Designing an antibody against a plant leucine-rich repeat protein

The surface this antibody covers is a row of strands and their adjoining loops, where hydrophobic side chains lie among polar and charged ones. It belongs to a leucine-rich repeat-containing N-terminal plant-type domain-containing protein from Pentapetalae. All the structures and changes in binding described here come from computation, and none from experiment.

The target sequence is: MNIRTEISVLVCCLVFSCLSTSGSPSNGVGSEVIALMGIKSFLVDPNGVLENWDEASPDPCSWSMVTCSADGQVIGLGAPSQGLSGVIAPSIGNLTNIQTVLLQDNNISGNIPSEIGKLSKLQNLDLSNNNFCGQIPTTFSHLKNLEFLRLTGNNLSGEIPASLANLTDLHLM

The starting binder is an antibody Fv with these VH and VL chains: VH: QITLKESGPTLVKPTQTLTLTCTVSGFDLDKYAINWIRQPPGKALEWLGVILYNGMTFYNAAFMSRLTITKDNSKNQVVLTMNNMDPVDTATYYCARDISKFFISLFDYWGQGTLVTVSS VL: DIQMTQSPSSLSASVGDRVTITCKASQDIYDLLAWYQQKPGKAPKLLIYDASKRATGVPDRFSGSGYGTDFTFTISSLQPEDIATYFCQQGYRSLGTFGQGTKLEIK

The predicted pose of the binder on its target:
Amino acid sequence: MNIRTEISVLVCCLVFSCLSTSGSPSNGVGSEVIALMGIKSFLVDPNGVLENWDEASPDPCSWSMVTCSADGQVIGLGAPSQGLSGVIAPSIGNLTNIQTVLLQDNNISGNIPSEIGKLSKLQNLDLSNNNFCGQIPTTFSHLKNLEFLRLTGNNLSGEIPASLANLTDLHLM
Amino acid sequence: QITLKESGPTLVKPTQTLTLTCTVSGFDLDKYAINWIRQPPGKALEWLGVILYNGMTFYNAAFMSRLTITKDNSKNQVVLTMNNMDPVDTATYYCARDISKFFISLFDYWGQGTLVTVSS
Amino acid sequence: DIQMTQSPSSLSASVGDRVTITCKASQDIYDLLAWYQQKPGKAPKLLIYDASKRATGVPDRFSGSGYGTDFTFTISSLQPEDIATYFCQQGYRSLGTFGQGTKLEIK
């Protein structure tokens, strides 16, 4: 679809895009697609479990491994034991409604992105049994809703940030 | 008082779809994960799958193509659907509460179970 | 997949005896192991979680220990009401794998 079609939807309903322009607020749907496509591009997916993640079909609530709320917001990303490798893209920090990230038992490497610390609604994070290196990001102290964190079975180094011990109801492994 | 109770058919023919309902009381489904586990006669317990507090589901890979778990928090119900039943699927089916709303796989309360027989 | 192997598969003991059951995981599960009791015709009941912690209302005679791959469940003084099958279960991975069970009988 070209730019003219999107613009003319605002002015009249002749193009069937008036719903998209009349209420086409940037409430995170486009941002979530961009974030998830970034995540897909940084991962290596030999089993094709992310194959239906496609900008041409921009409904992430229908994408494999993606769970949405009743309101259509991305609240969960779950791909445990899928043979994934590569790294986690920083764009994960733009999934602002995410509550649960389960990526355990894969071959994902690199540093844990500090951008995960931007996920203020995150409650459950499992990155265990991967090849992550570096330190636990200090930004994890900003995860005030985090209740479960599992990082075992990686190559992480450094100290556990002291501020993680102060998070309410956190189960750290 | 926390309770879970499985209900549904006790006899299913091969190739048919099994639908079991777990009705819960004494806790909120938005605060706990619910698991389905089965026990074939004289055999070990087999974990089938889980639905988390927020509706995320995970399934045992051996059954993944045949299983769907859904829930309705307003009705206090979790539903297991298992397609293409075979006599080897004869078992007692349990729903069980995870101690957490997350996927920890620690089951503090179980339903009484329902025996499902798959035969012609 | 994580395999859980219990020993023995059955056990006969007298009231007052110390009973020990073992469970071995095929890979490291840290302390994320539970023990369940299943009396005849009943659903399983959680006794021990995190390898060594007793669930609420579980008598002191039940205990557990272990870390990594090797786990032990102990009844310090067997009572008549302890006749059951006992299962271990790993809670580390999504498969929720159970041991095959140990049937405990009174002599």

Residues are numbered sequentially along each chain, with no antibody numbering scheme. Each trial is compared with the baseline, the best design up to that point.

What happens with Y to L at position 53 of VH? In CDR-H2, this tyrosine hydrogen-bonds to target Q99 and Q123 and rests against Q123. The mutation is predicted to weaken binding. Leucine finds no lasting contact, probably because it is shorter and has no polar group to offer the glutamines.

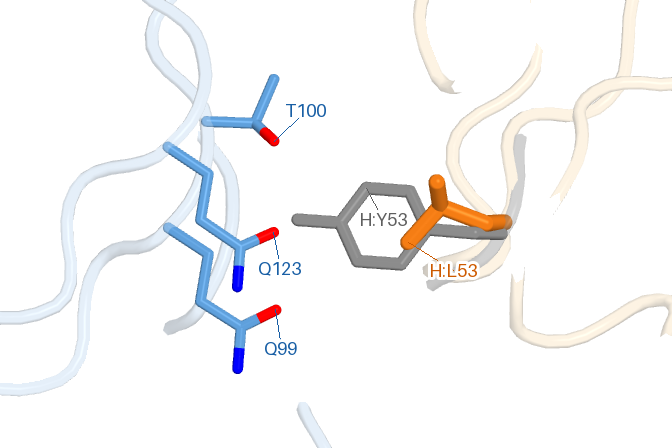
Y to L at VH position 53 is shown with the old side chain in gray, the new one in orange and target Q99, T100 and Q123 in blue. The close-ups each come from a single predicted structure, whose polar contacts are dashed; the text goes by what most predictions agree on, which may be fewer bonds.

How does F to R at position 58 of VH fare? This CDR-H2 phenylalanine lies against target G78, P80 and L102. The variant is far less likely to bind, by the model, and cannot be placed reliably on the target. There are no new contacts to interpret, but a nonpolar patch would plausibly give arginine little in return for burying its charge.

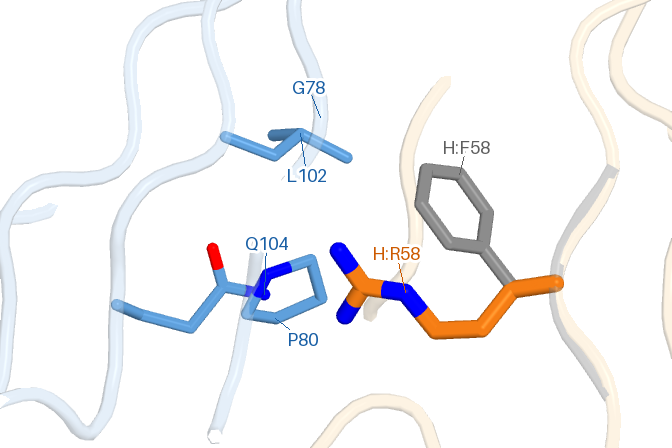
F to R at VH position 58 is overlaid on the baseline's pose, beside target G78, P80, L102 and Q104.

What comes of combining M to L at position 56, F to G at position 58 and F to S at position 102, all in VH? In CDR-H2, M56 touches target T67, G76, L77 and T100, next to the patch under F58. In CDR-H3, F102 sits against target Q123, N124, E147 and F148. The combination underperforms badly in silico. No dependable binding arrangement emerges. Losing both aromatic rings probably removes much of the packing, though the mutations cannot be judged separately.

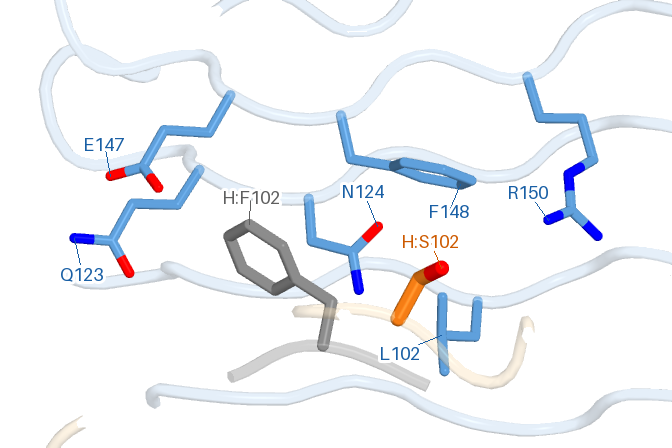
F to S at VH position 102 is overlaid on the baseline's pose, near target Q123, N124, E147 and F148.

What about Y to Q at position 53 and I to L at position 104 of VH, with L to M at position 32 of VL? VH Y53 bonds to target Q99 and Q123, VH I104 in CDR-H3 leans on target F148, and VL L32 in CDR-L1 grazes target R150. The modelled interface deteriorates sharply. VH L104 still meets target F148 and VL M32 reaches target M173, but VH Q53 has no stable partner. VH F102 also loses target Q123, and VL Y30 loses target T152. The missing tyrosine probably contributes, since replacing it alone is also unfavorable.

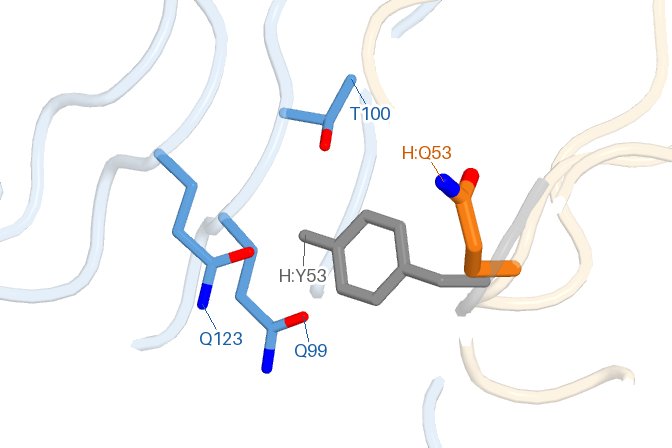
Y to Q at VH position 53 appears with target Q99, T100 and Q123.

How does the model treat F to Y at position 58 of VH? This adds a hydroxyl to the ring covering target G78, P80 and L102. The mutation is predicted to be harmful. Tyrosine covers the same residues, while VL Y30 loses touch with target T152. The local contacts do not explain the result, although the hydroxyl may be poorly accommodated in nonpolar surroundings.

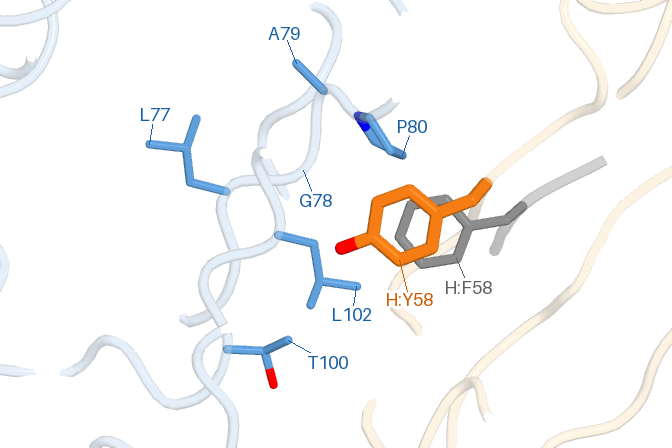
F to Y at VH position 58 is drawn among target residues including G78, P80 and L102.

What does D to E at position 108 of VH do? This CDR-H3 aspartate has no regular contact with the target. The mutation is predicted to be harmless but brings no gain, so the starting design remains the baseline. Glutamate also stays clear of the target and keeps the same charge, which likely accounts for the tolerance.

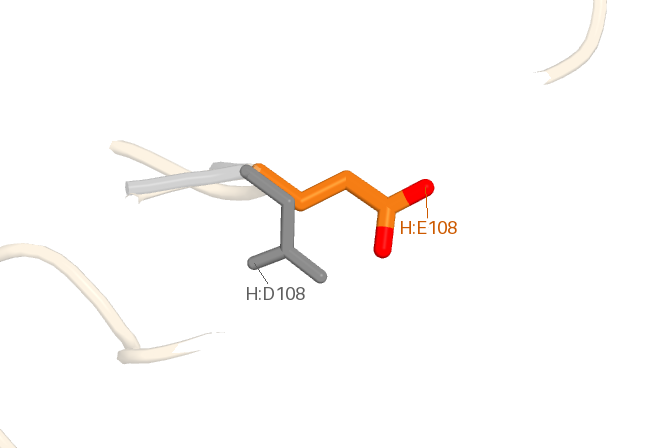
D to E at VH position 108 is shown with no target residue near enough to draw.

What follows from F to L at position 58 of VH? Here the ring on target G78, P80 and L102 gives way to a smaller, branched side chain. The variant outperforms the baseline in silico and takes its place. Leucine holds the same patch, and new packing appears between VH M56 and target L102, VH framework residue M64 and target M65, and VL S94 and target Q104. VH Y53 gives up its bond to target Q99, and VL Y30 leaves target T152. Leucine may let the antibody settle differently while keeping the patch under a wholly nonpolar side chain, which arginine, tyrosine and glycine cannot supply.

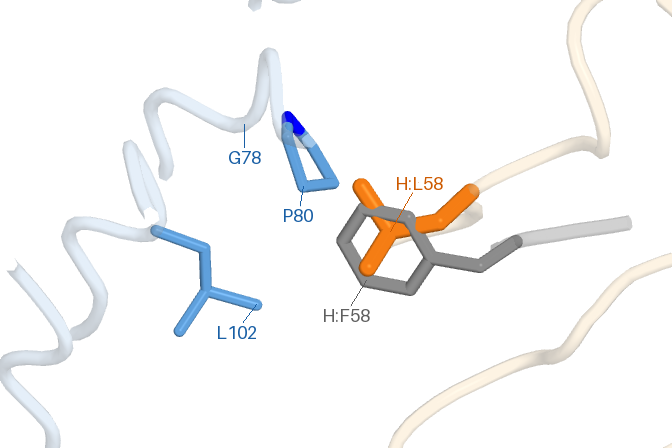
F to L at VH position 58 is seen against target G78, P80 and L102.

What is the effect of M to N at position 56 of VH? The methionine now spans target T67, G76, L77, T100 and L102. The mutation is predicted to weaken binding greatly, and the antibody's placement becomes uncertain. A short polar amide probably cannot replace a long, flexible hydrophobic chain lying across these strands.

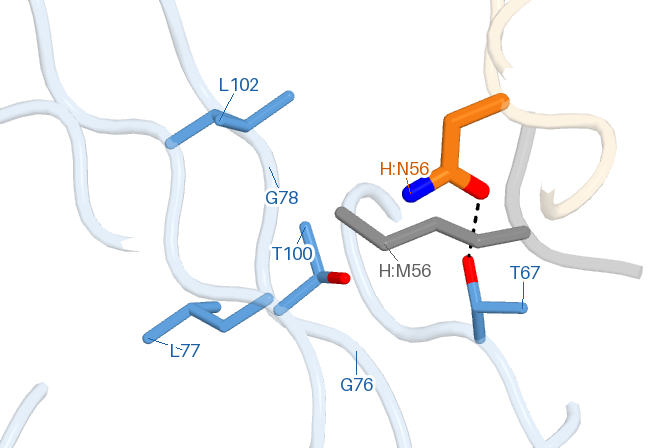
M to N at VH position 56 is shown with target T67, G76, L77, G78, T100 and L102.

How does G to E at position 91 of VL compare? In the baseline, this CDR-L3 glycine makes a backbone hydrogen bond to target R150. The variant is about as likely to bind, by the model, and is not kept. Glutamate only brushes R150, which suggests that a nearby opposite charge adds little without the geometry for a salt bridge.

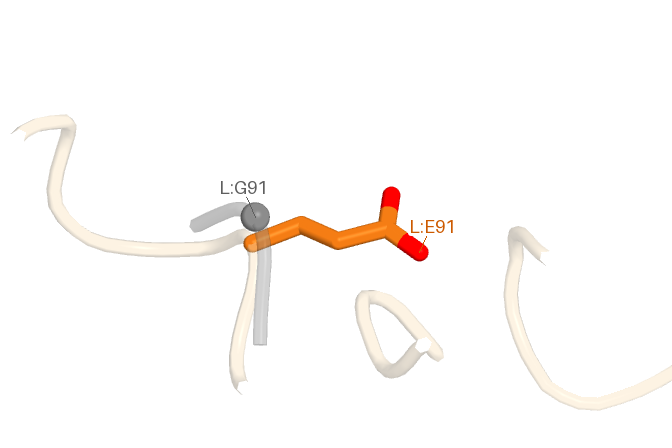
G to E at VL position 91 appears with no target residue close enough to include.

What results from F to Y at position 102 and F to I at position 103 of VH, plus L to V at position 95 of VL? VH F102 nestles against target Q123, N124, E147 and F148, and its neighbor F103 skims target Q104. VL L95, in CDR-L3, lightly touches target S81 and D105. The modelled interface deteriorates. VH Y102 keeps the packing and adds a hydrogen bond to target E147, and VH I103 makes a backbone bond to target R150. However, VL V95 has no persistent contact, and VH Y53 stops resting on target Q123. The new bonds may not repay the lost packing, but no single mutation can be blamed.

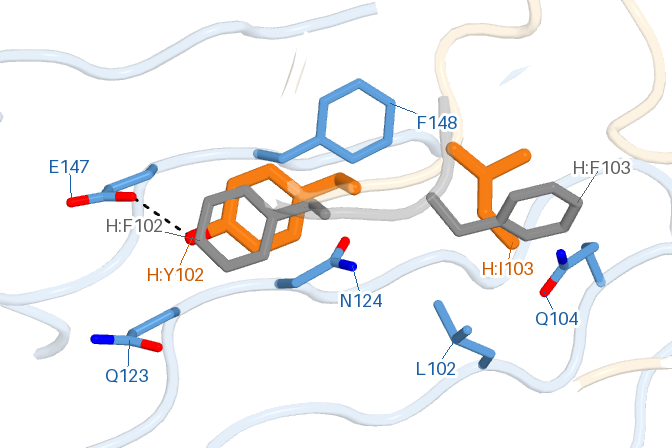
F to Y at VH position 102 and F to I at VH position 103 are drawn near target Q104, Q123, N124, E147 and F148.

How do Y to E at position 53, Y to H at position 59 and F to N at position 102 of VH behave together? Y53 now bonds to target T100 and Q123, Y59 in CDR-H2 has no steady partner, and F102 occupies its site beside target F148. The set is predicted to be very harmful. Neither E53 nor H59 engages the target, and N102 retains only target F148. VH N54 loses a bond to target Q99, although VH F103 gains packing on target L102 and VL Y92 bonds to target T152. The likeliest cost is the loss of the rings at VH positions 53 and 102.

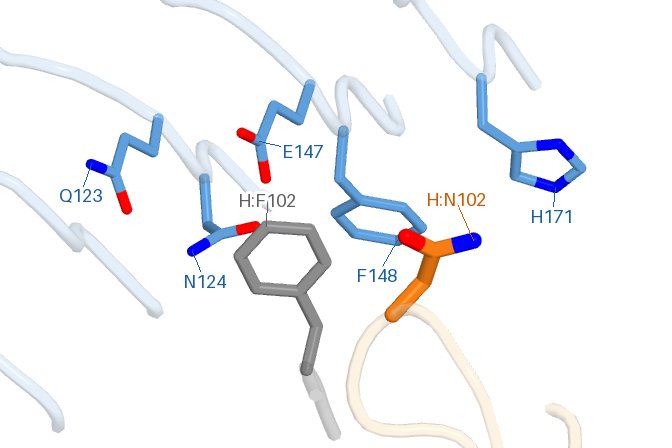
F to N at VH position 102 is shown beside target Q123, N124, E147, F148 and H171.

What happens when VL takes L to E at position 32, G to Y at position 91 and L to Q at position 95? In this baseline, L32 has no consistent contact, G91 makes its backbone bond to target R150, and L95 grazes target S81 and D105. Together the mutations are predicted to strengthen binding, and all three join the baseline. VL E32 forms a salt bridge with target R150, which VL Y91 only skims. VL Q95 has no lasting contact, and VL S94 loses its packing on target Q104. The salt bridge is a plausible cause, with position 32 apparently presenting a glutamate better than position 91 does, but no trial tests it alone.

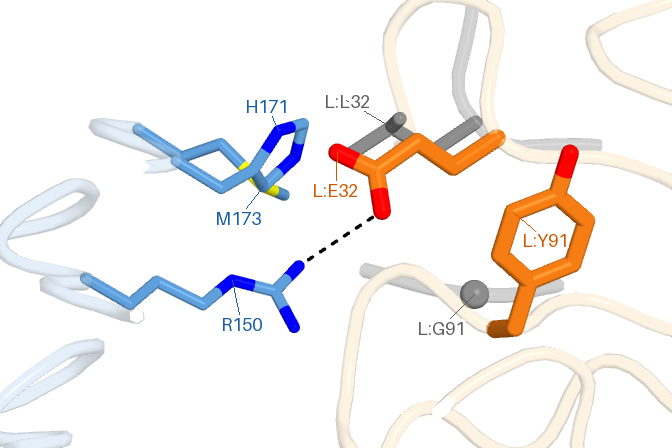
L to E at VL position 32 and G to Y at VL position 91 appear with target R150, H171 and M173.

What do D to S at position 28, K to D at position 31 and I to V at position 34 of VH do? None of these CDR-H1 residues is in steady contact with the target. The variant performs about level with the baseline in silico and is not carried forward. The new residues also stay off the target, which probably explains the indifference. VL S94 regains packing on target Q104 and bonds to target D105, without evident benefit.

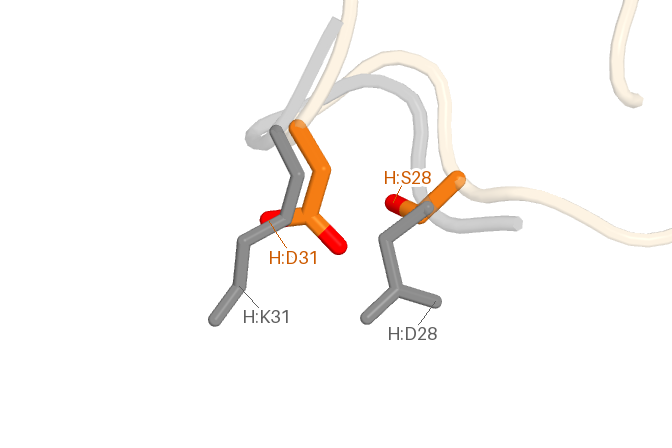
D to S at VH position 28 and K to D at VH position 31 are shown with no target residue in drawing range.

How does the design respond to T to Y at position 57 and F to L at position 102 of VH, with Y to V at position 91 of VL? VH T57 in CDR-H2 brushes target T67, VH F102 lies against target Q123, N124, E147 and F148, and VL Y91 just reaches target R150. The variant is much less likely to bind, by the model. VH Y57 remains marginal, VL V91 loses contact, and VH L102 keeps only target N124 and F148. VH Y53 loses packing on target Q123, and VH N54 parts from target I75 and Q99. New bonds from VH Y53 to target N124 and VL S94 to target D105 do not compensate. Leucine may underfill the phenylalanine's site, though the other mutations could share the cost.

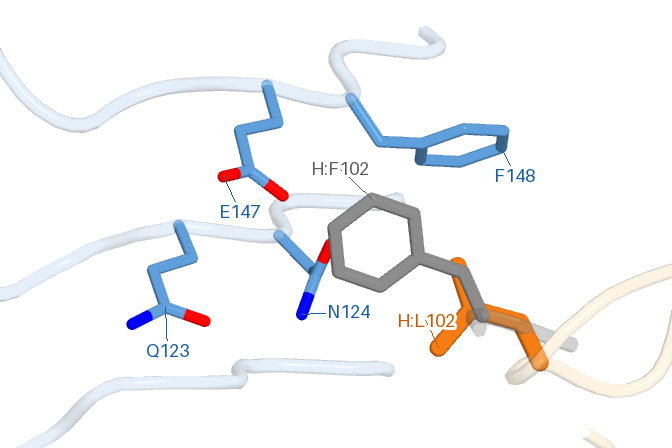
F to L at VH position 102 is drawn with target Q123, N124, E147 and F148.

Which design comes out best overall? It carries F to L at position 58 of VH, and in VL it has L to E at position 32, G to Y at position 91 and L to Q at position 95. It far outperforms the starting design in silico, and its interface is modelled with confidence.

Its sequence is: VH: QITLKESGPTLVKPTQTLTLTCTVSGFDLDKYAINWIRQPPGKALEWLGVILYNGMTLYNAAFMSRLTITKDNSKNQVVLTMNNMDPVDTATYYCARDISKFFISLFDYWGQGTLVTVSS VL: DIQMTQSPSSLSASVGDRVTITCKASQDIYDELAWYQQKPGKAPKLLIYDASKRATGVPDRFSGSGYGTDFTFTISSLQPEDIATYFCQQYYRSQGTFGQGTKLEIK

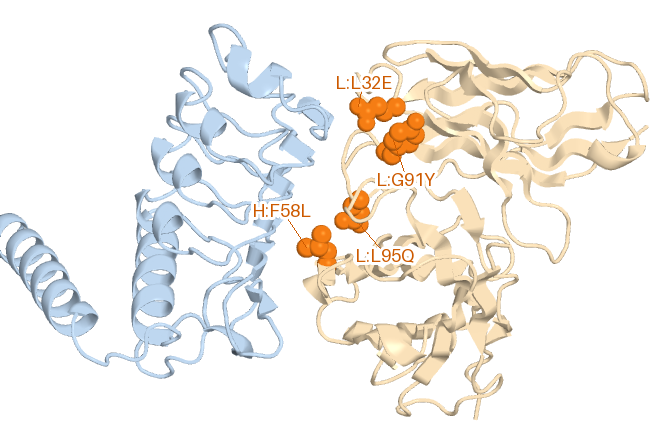
The whole final complex is shown with the target in pale blue, the binder in pale orange and the side chains that differ from the start as orange spheres.

What does this target want from a binder? The predictions favor hydrophobic cover for its strands, with methionine at VH position 56 and leucine at VH position 58, bordered by hydrogen bonds from VH Y53 and N54 to target Q99, T100 and Q123. They also favor phenylalanine at VH position 102, although every replacement there comes with other mutations. VH I104 adds packing on target F148, and VL Y92 bonds to target N129 and R150. The best model pairs charges as well: VH K101 with target E147, VL R93 with target D105, and VL E32 with target R150.

The predictions argue against charge or a hydroxyl at VH position 58, a short polar side chain at VH position 56, and giving up the rings at VH positions 53 and 102. The mutations tried away from the interface change little, and extra hydrogen bonds appear to be a poor trade when the central packing suffers.